The target is EthD, an ethyl tert-butyl ether degradation protein from Haliscomenobacter.

Target sequence: MYQLIFLYPPPADVEQFEADFAAHLVLLHEKAGIPAASKPYTLTKFMPTPDGALVYYLMLTLHFESAEALDAAAESKAMQEVGTDVYRISTGGVPAILMGNTE

Starting minibinder: SERERRFLTNVIRRAQDAIGLLKEEHAEVAGRGDDPAKAARLAKQISEDEDELEHLQRQLAEVIAELAQ

The predicted pose of the binder on its target:
């Protein structure tokens, strides 16, 4: 299973970020042609550790059956628009964008 | 690797486009003058994204050099 991962640092205004991220998901569904009831991704909100500091607040993980499917999605016109929006909404700092393979 | 070159090229383009949009918003907010805190937050975000863009461009140059070997 292959993954394209987006990590967002903690925003100062969490409520504003949540609204921006909800709109971001609408954009993703529209540009990638994903039906509203279909969610080919997972969302992870990070919990504080005993040390209290969060490096990331939210992770979005897109799942792909192959490296070829991941590459096609990552290079798509839809991802150009969605990927630009990733930087725009990441008001807590520079987002991390990672590719992975779950073994 | 060639995948890494394509990935960095795409991310750089997206960061550049986002910086452009943020600069437009910053000019609008600063021009109104009614929300100096938001203008400052936008300026900081732009600066951080510009620093990351420089870092990504250096990484891309390194990947291109490695592929040329």

All structures and binding outcomes here are predicted, not measured.

The first mutant changes the binder's phenylalanine 7 to alanine and aspartate 17 to asparagine, and it is one to drop, with far worse predicted binding than the start. Both positions lie on the binder's first helix. Phe7 rests against target Ile97 and Met99, while Asp17 hydrogen-bonds to target Gln80 and touches Thr84. The mutant cannot be placed reliably on the target. Losing either the aromatic ring or the negative charge could be responsible. The starting design remains the incumbent, the best so far.

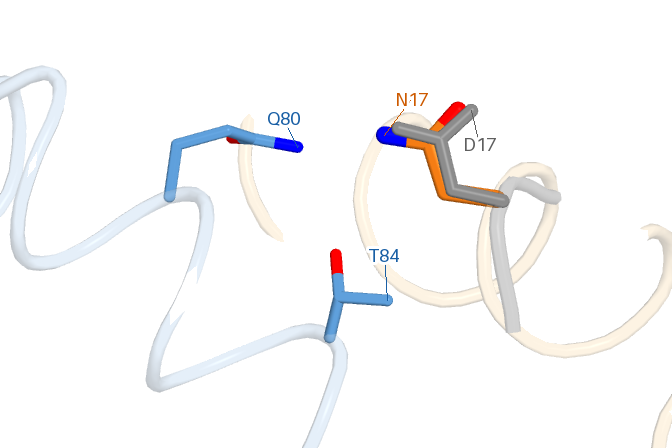
Aspartate 17 to asparagine, with the old side chain in gray, the new one in orange, and target Gln80 and Thr84 in blue. Each close-up shows one of several predicted models, with close polar atoms joined by dashes; the description keeps to bonds found in a majority of the models.

As for asparagine 10 to lysine, this mutant is predicted to bind far more loosely. Binder Asn10, on the first helix, only grazes target Ala74, Glu75 and Gln80, yet with lysine no convincing complex emerges. A positive charge near a glutamate looks attractive on paper, and the contacts do not explain the loss.

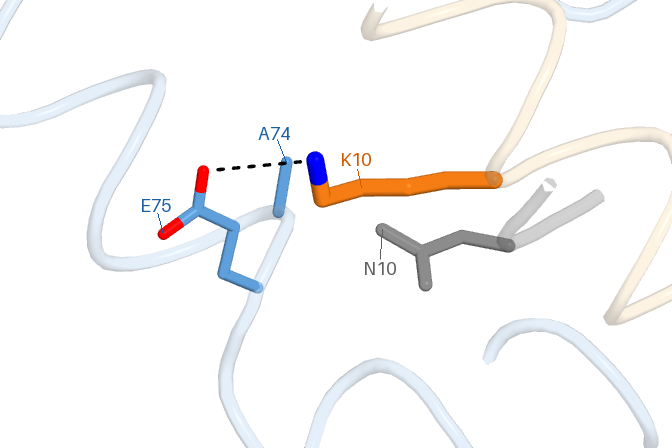
Asparagine 10 to lysine, beside target Ala74 and Glu75.

Changing leucine 22 to glutamate and leucine 56 to valine is strongly unfavorable for predicted binding. Binder Leu22 lies against target Arg88, and binder Leu56, on the second helix, brushes target Tyr87. Glutamate could in principle pair with the arginine, but the mutant finds no dependable binding position. Both mutations remove nonpolar surface, and valine suits helices less well than leucine, so either may contribute.

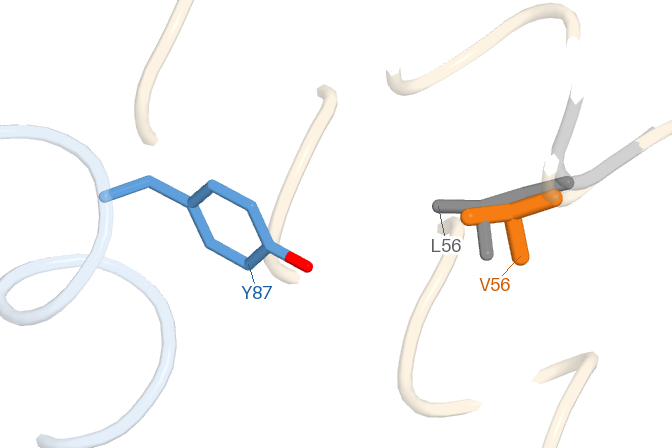
Leucine 56 to valine near target Tyr87, with the mutant overlaid on the earlier design's pose.

Per the model, binding after aspartate 17 to asparagine alone moves sharply downward. Where binder Asp17 meets target Gln80 and Thr84 in the incumbent, the mutant has no trustworthy interface. This mutation is therefore enough to upset the starting design, even with binder Phe7 intact. Asparagine is about the same size as aspartate, which suggests that charge or hydrogen-bonding pattern matters in this setting.

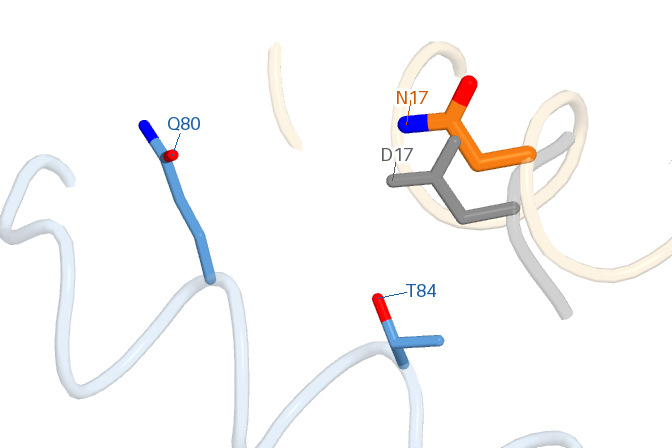
Aspartate 17 to asparagine, next to target Gln80 and Thr84.

Relative to the incumbent, asparagine 10 to methionine with aspartate 49 to asparagine is expected to bind far better. Binder Met10 settles against target Ala74 and Glu75, which the shorter asparagine hardly reaches. On the second helix, binder Asn49 only skims target Tyr87 and Val94, as the aspartate does. Binder Arg3 also gains packing against target Asp71 and loses it against Met99. The benefit could come from methionine's reach or from removing a charge beside a largely nonpolar patch. Both mutations pass into the new incumbent.

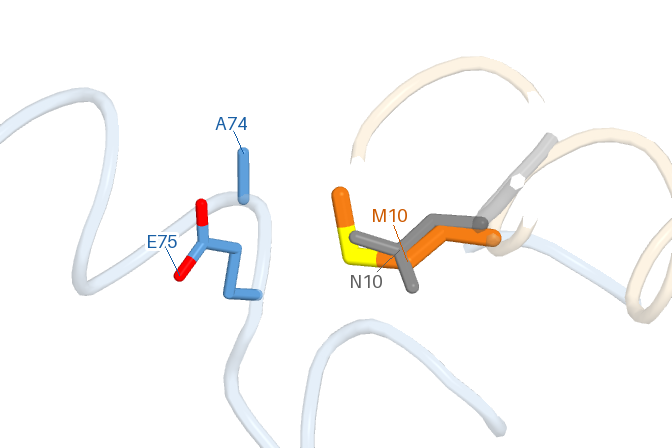
Asparagine 10 to methionine, with target Ala74 and Glu75.

The mutant with arginine 6 to tyrosine and aspartate 17 to glutamate is a discard, computed to bind far worse. Binder Arg6 forms a salt bridge with target Glu75, which neutral tyrosine cannot replace. Glutamate keeps the charge of binder Asp17 but adds a carbon, possibly spoiling the fit at target Gln80 and Thr84. No reliable complex is predicted, and the two effects cannot be separated.

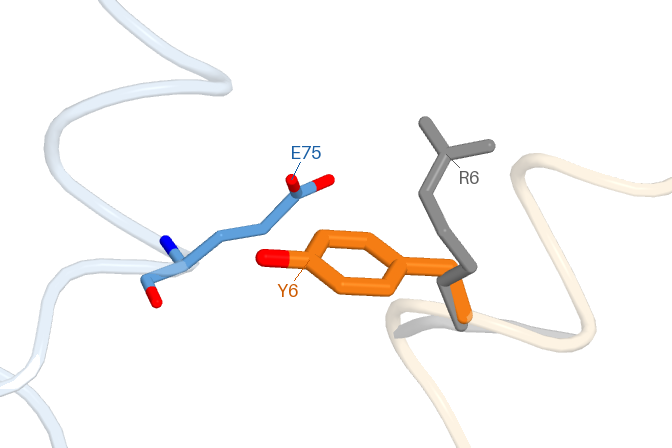
Arginine 6 to tyrosine near target Glu75, with the mutant overlaid on the earlier design's pose.

With alanine 15 to valine and asparagine 49 to tryptophan, the binder is predicted to hold the target much more loosely. Binder Val15 keeps alanine's contact with target Tyr87, and binder Trp49 now presses on target Tyr87 and Val94. Elsewhere, binder Met10 leaves target Glu75, while binder Arg14 loses target Met79 and shifts a hydrogen bond from the backbone of target Ala74 to that of Gln80. Added bulk may be displacing the first helix, so a local gain in contact need not help the whole interface.

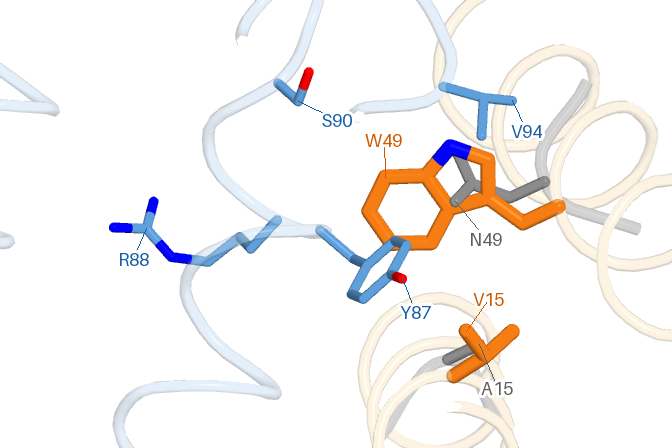
Asparagine 49 to tryptophan and alanine 15 to valine, with target Tyr87, Arg88, Ser90 and Val94.

Methionine 10 to lysine is roughly neutral for predicted binding, so methionine stays. Binder Lys10 still lies against target Glu75 but gives up Ala74, which binder Phe7 now touches. This mutant differs from the earlier, much poorer lysine mutant only in having asparagine at binder position 49. That points to Asn49 as an important part of the incumbent's advantage, and shows how a mutation's effect can depend on the surrounding sequence.

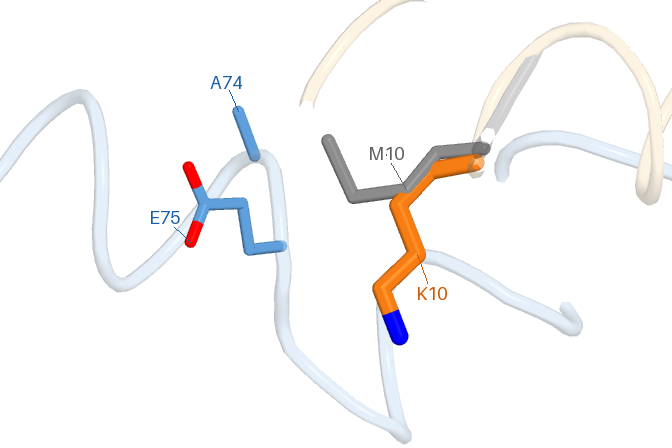
Methionine 10 to lysine, beside target Ala74 and Glu75.

In the model, arginine 13 to glutamine moves binding neither clearly up nor down. Binder Arg13, on the first helix, leans on target Gln80, whereas the shorter glutamine scarcely reaches it. Neither that contact nor the positive charge seems to contribute much, and the incumbent stands.

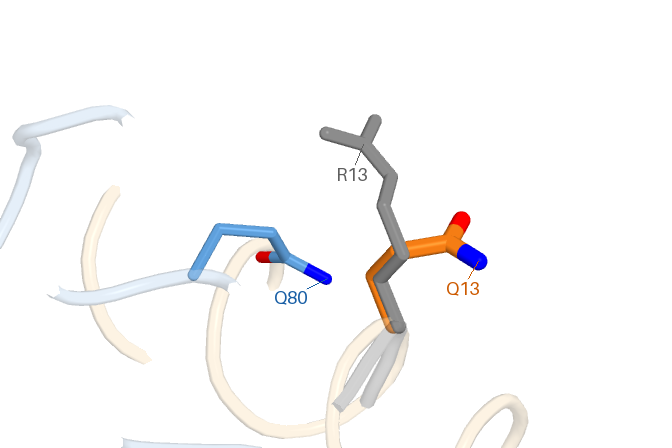
Arginine 13 to glutamine, near target Gln80.

Compared with the incumbent, glutamate 52 to lysine is expected to bind worse. Either side chain reaches from the binder's second helix to target Val94, though the mutant loses the packing of binder Arg3 against target Asp71. Since the local contact survives, the charge reversal is a plausible cause, but no salt bridge to the target at this position confirms that.

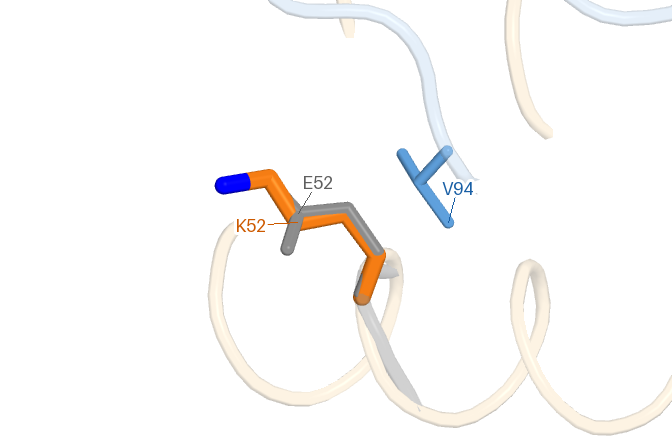
Glutamate 52 to lysine, beside target Val94.

The mutant with arginine 13 to lysine and glutamate 52 to isoleucine is dropped, as its predicted binding is far worse. The new side chains still meet target Gln80 and Val94, respectively, but binder Ala15 loses touch with target Tyr87. The lysine mutation is conservative, so suspicion falls on removing binder Glu52, though that is not isolated here. A nonpolar neighbor on the target does not necessarily call for a nonpolar side chain.

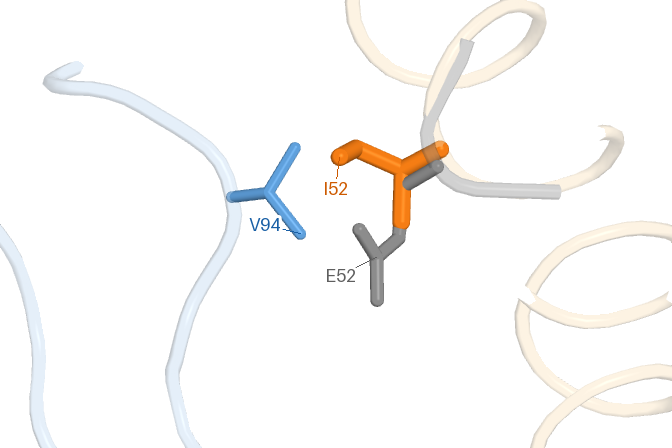
Glutamate 52 to isoleucine, beside target Val94.

As for alanine 15 to leucine, this mutant is predicted to bind more tightly. Binder position 15 faces target Tyr87 before and after, but leucine offers the aromatic ring a larger nonpolar surface, which probably explains the gain. It comes even though binder Arg14 loses contact with target Met79 and Thr84. Leu15 joins Met10 and Asn49 in the incumbent.

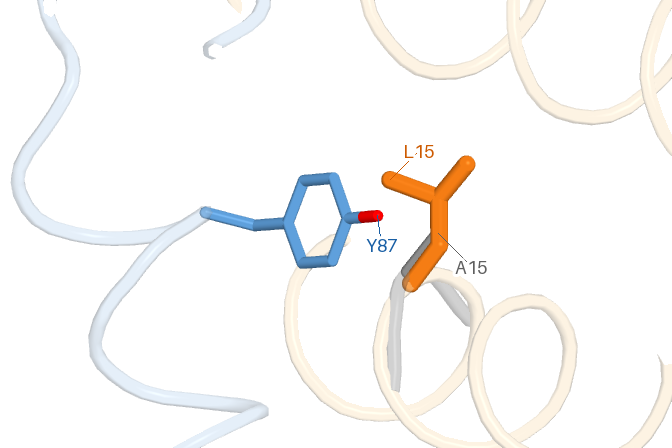
Alanine 15 to leucine, with target Tyr87.

Arginine 14 to proline is about neutral for computed binding and is not adopted. Binder Arg14 hydrogen-bonds to target Gln80 and the backbone of Ala74, and lies along Gln80 and Gly83. Proline makes neither bond, and binder Asp17 also loses its bond to target Gln80. In exchange, proline nestles against target Gln80, Gly83, Thr84 and Tyr87, and binder Ala18 reaches target Thr84. The extra packing may offset the losses, a surprise given that proline usually strains a helix.

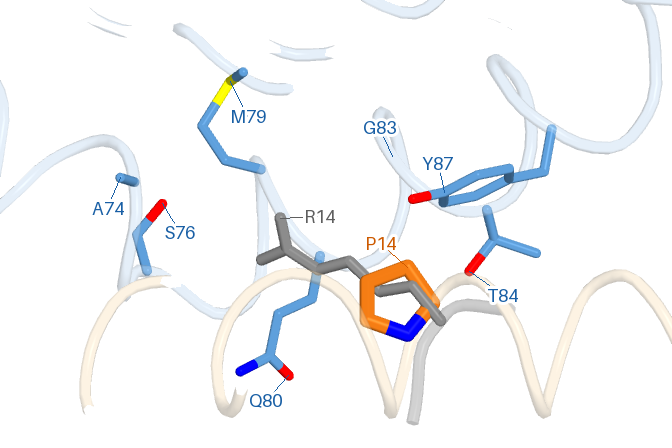
Arginine 14 to proline, among target Ala74, Ser76, Met79, Gln80, Gly83, Thr84 and Tyr87.

Per the model, binding after valine 11 to isoleucine and arginine 13 to lysine stays about level. Binder Val11 is only marginally in touch with target Tyr87, and isoleucine adds just a faint contact with Ile97. At binder position 13, both side chains merely brush target Gln80. These conservative mutations at lightly engaged positions seem to alter little, and neither is kept.

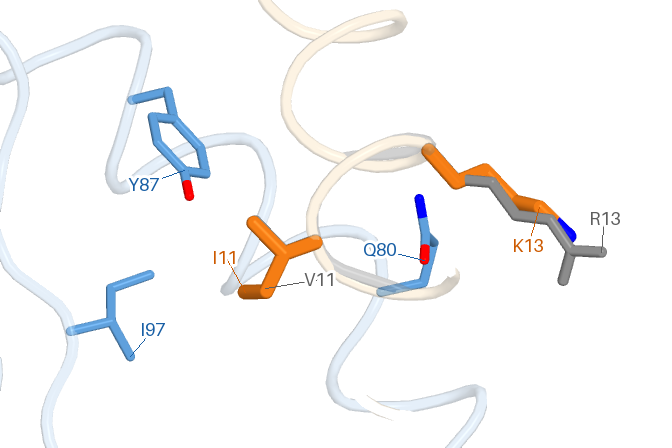
Valine 11 to isoleucine and arginine 13 to lysine, with target Gln80, Tyr87 and Ile97.

Relative to the incumbent, leucine 15 to phenylalanine is expected to bind far worse. Binder Phe15 retains target Tyr87 and adds Val94, while binder Phe7 gains target Glu75 and binder Arg14 regains target Met79. These added contacts do not explain the fall. One possibility is that the rigid ring is too bulky for a space that leucine fills comfortably.

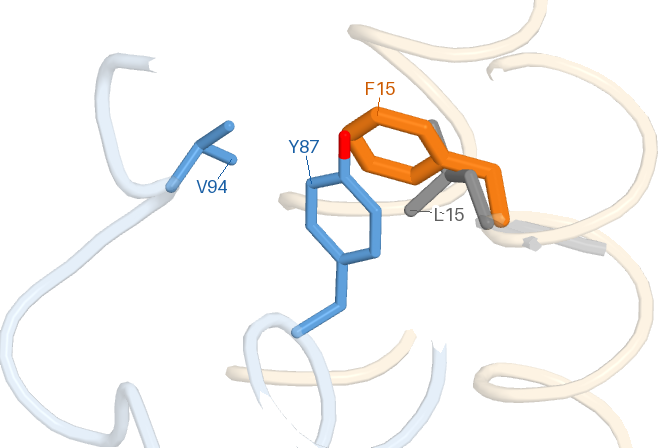
Leucine 15 to phenylalanine, with target Tyr87 and Val94.

The mutant with leucine 15 to glutamine and glutamine 45 to aspartate is set aside, with far worse predicted binding and no credible docked structure. The first mutation puts a polar amide where binder Leu15 covers target Tyr87. On the second helix, binder Gln45 hydrogen-bonds to the backbone of target Tyr87 and Arg88 and rests on Thr91. Aspartate is shorter, and its charged side chain cannot donate hydrogen bonds. Either mutation could account for the loss.

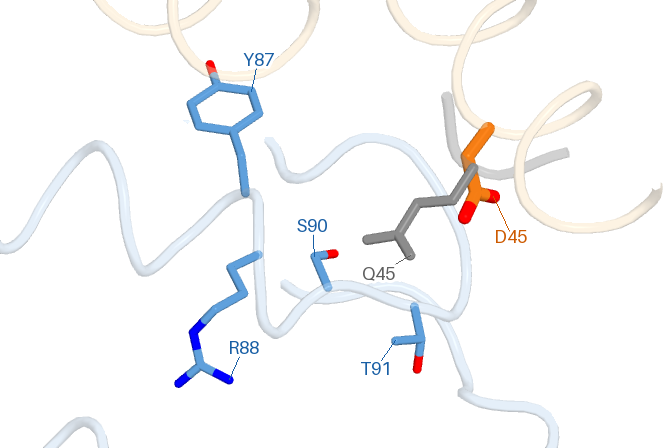
Glutamine 45 to aspartate, near target Tyr87, Arg88, Ser90 and Thr91.

With arginine 14 to methionine and aspartate 17 to asparagine, the binder is predicted to hold the target much as the incumbent does. Binder Met14 trades arginine's hydrogen bonds for packing across target Met79, Gln80, Gly83 and Tyr87. Binder Asn17 stays against target Thr84 but loses the bond to Gln80, which now bonds to the backbone of binder Met10. Asparagine at this position is very costly in the starting design, so Met14 or the mutations already adopted may be cushioning it. The incumbent is unchanged.

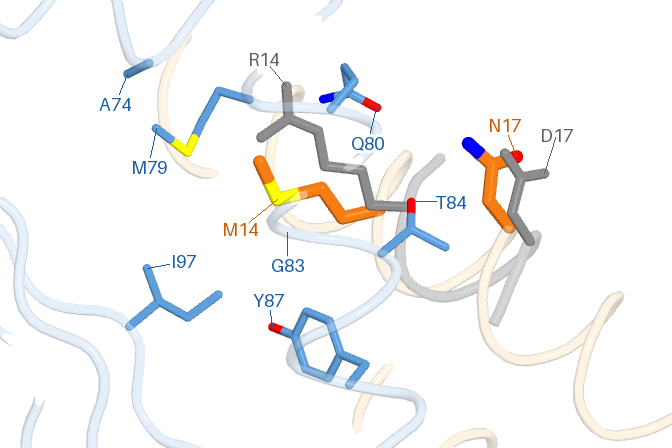
Arginine 14 to methionine and aspartate 17 to asparagine, with target Ala74, Met79, Gln80, Gly83, Thr84, Tyr87 and Ile97.

Arginine 14 to histidine is unfavorable for predicted binding. Binder His14 touches target Gln80, Gly83 and Tyr87 but lacks arginine's hydrogen bonds, and binder Asp17 loses its bond to target Gln80. The proline and methionine mutants give up the same bonds without a clear penalty, so that loss alone is not the explanation. Histidine's polar ring may compensate less well through packing.

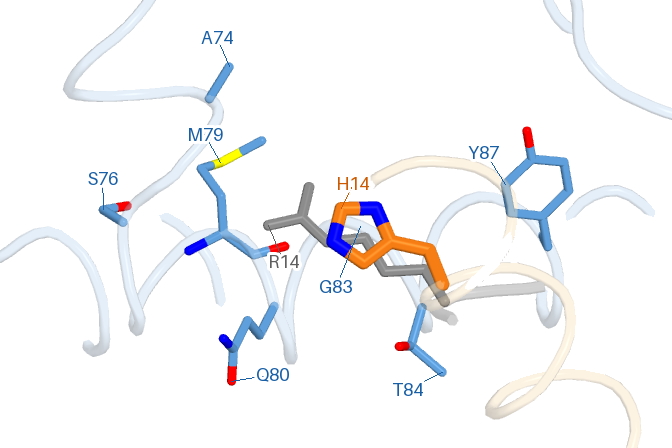
Arginine 14 to histidine, among target Ala74, Ser76, Met79, Gln80, Gly83, Thr84 and Tyr87.

The best design overall carries asparagine 10 to methionine, alanine 15 to leucine and aspartate 49 to asparagine. It is predicted to bind far better than the start, and its interface is modelled with confidence.

Final sequence: SERERRFLTMVIRRLQDAIGLLKEEHAEVAGRGDDPAKAARLAKQISENEDELEHLQRQLAEVIAELAQ

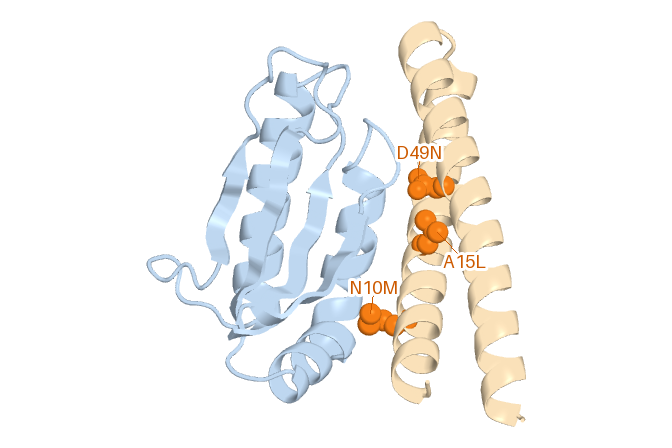
The whole final complex, with the target in pale blue, the binder in pale orange, and the side chains that differ from the start as orange spheres.

For this target, the predictions favor a first helix that combines nonpolar packing with polar anchors. Binder position 15 does best with leucine against target Tyr87, ahead of smaller alanine and far ahead of bulkier phenylalanine. Binder Arg3 and Arg6 form salt bridges with target Asp71 and Glu75, and binder Phe7 and Ala18 cover target Met99 and Tyr87, though none of these is tested alone. Binder position 14 suits hydrogen-bonding arginine and appears to tolerate well-packed proline or methionine. Aspartate is the safest choice at binder position 17, facing target Gln80 and Thr84. Binder position 13 is permissive, and position 10 accepts methionine or lysine once Asn49 is present.

On the binder's second helix, the predictions favor neutral asparagine over aspartate at 49 and glutamate at 52 beside target Val94, with glutamine retained at 45 to bond to the target's backbone. They argue against phenylalanine at binder position 15, histidine at 14 and lysine at 52. Tryptophan at 49, isoleucine at 52, aspartate at 45 and replacements for the binder's Leu22 and Leu56 also warrant caution, although the evidence against them comes only from paired mutations.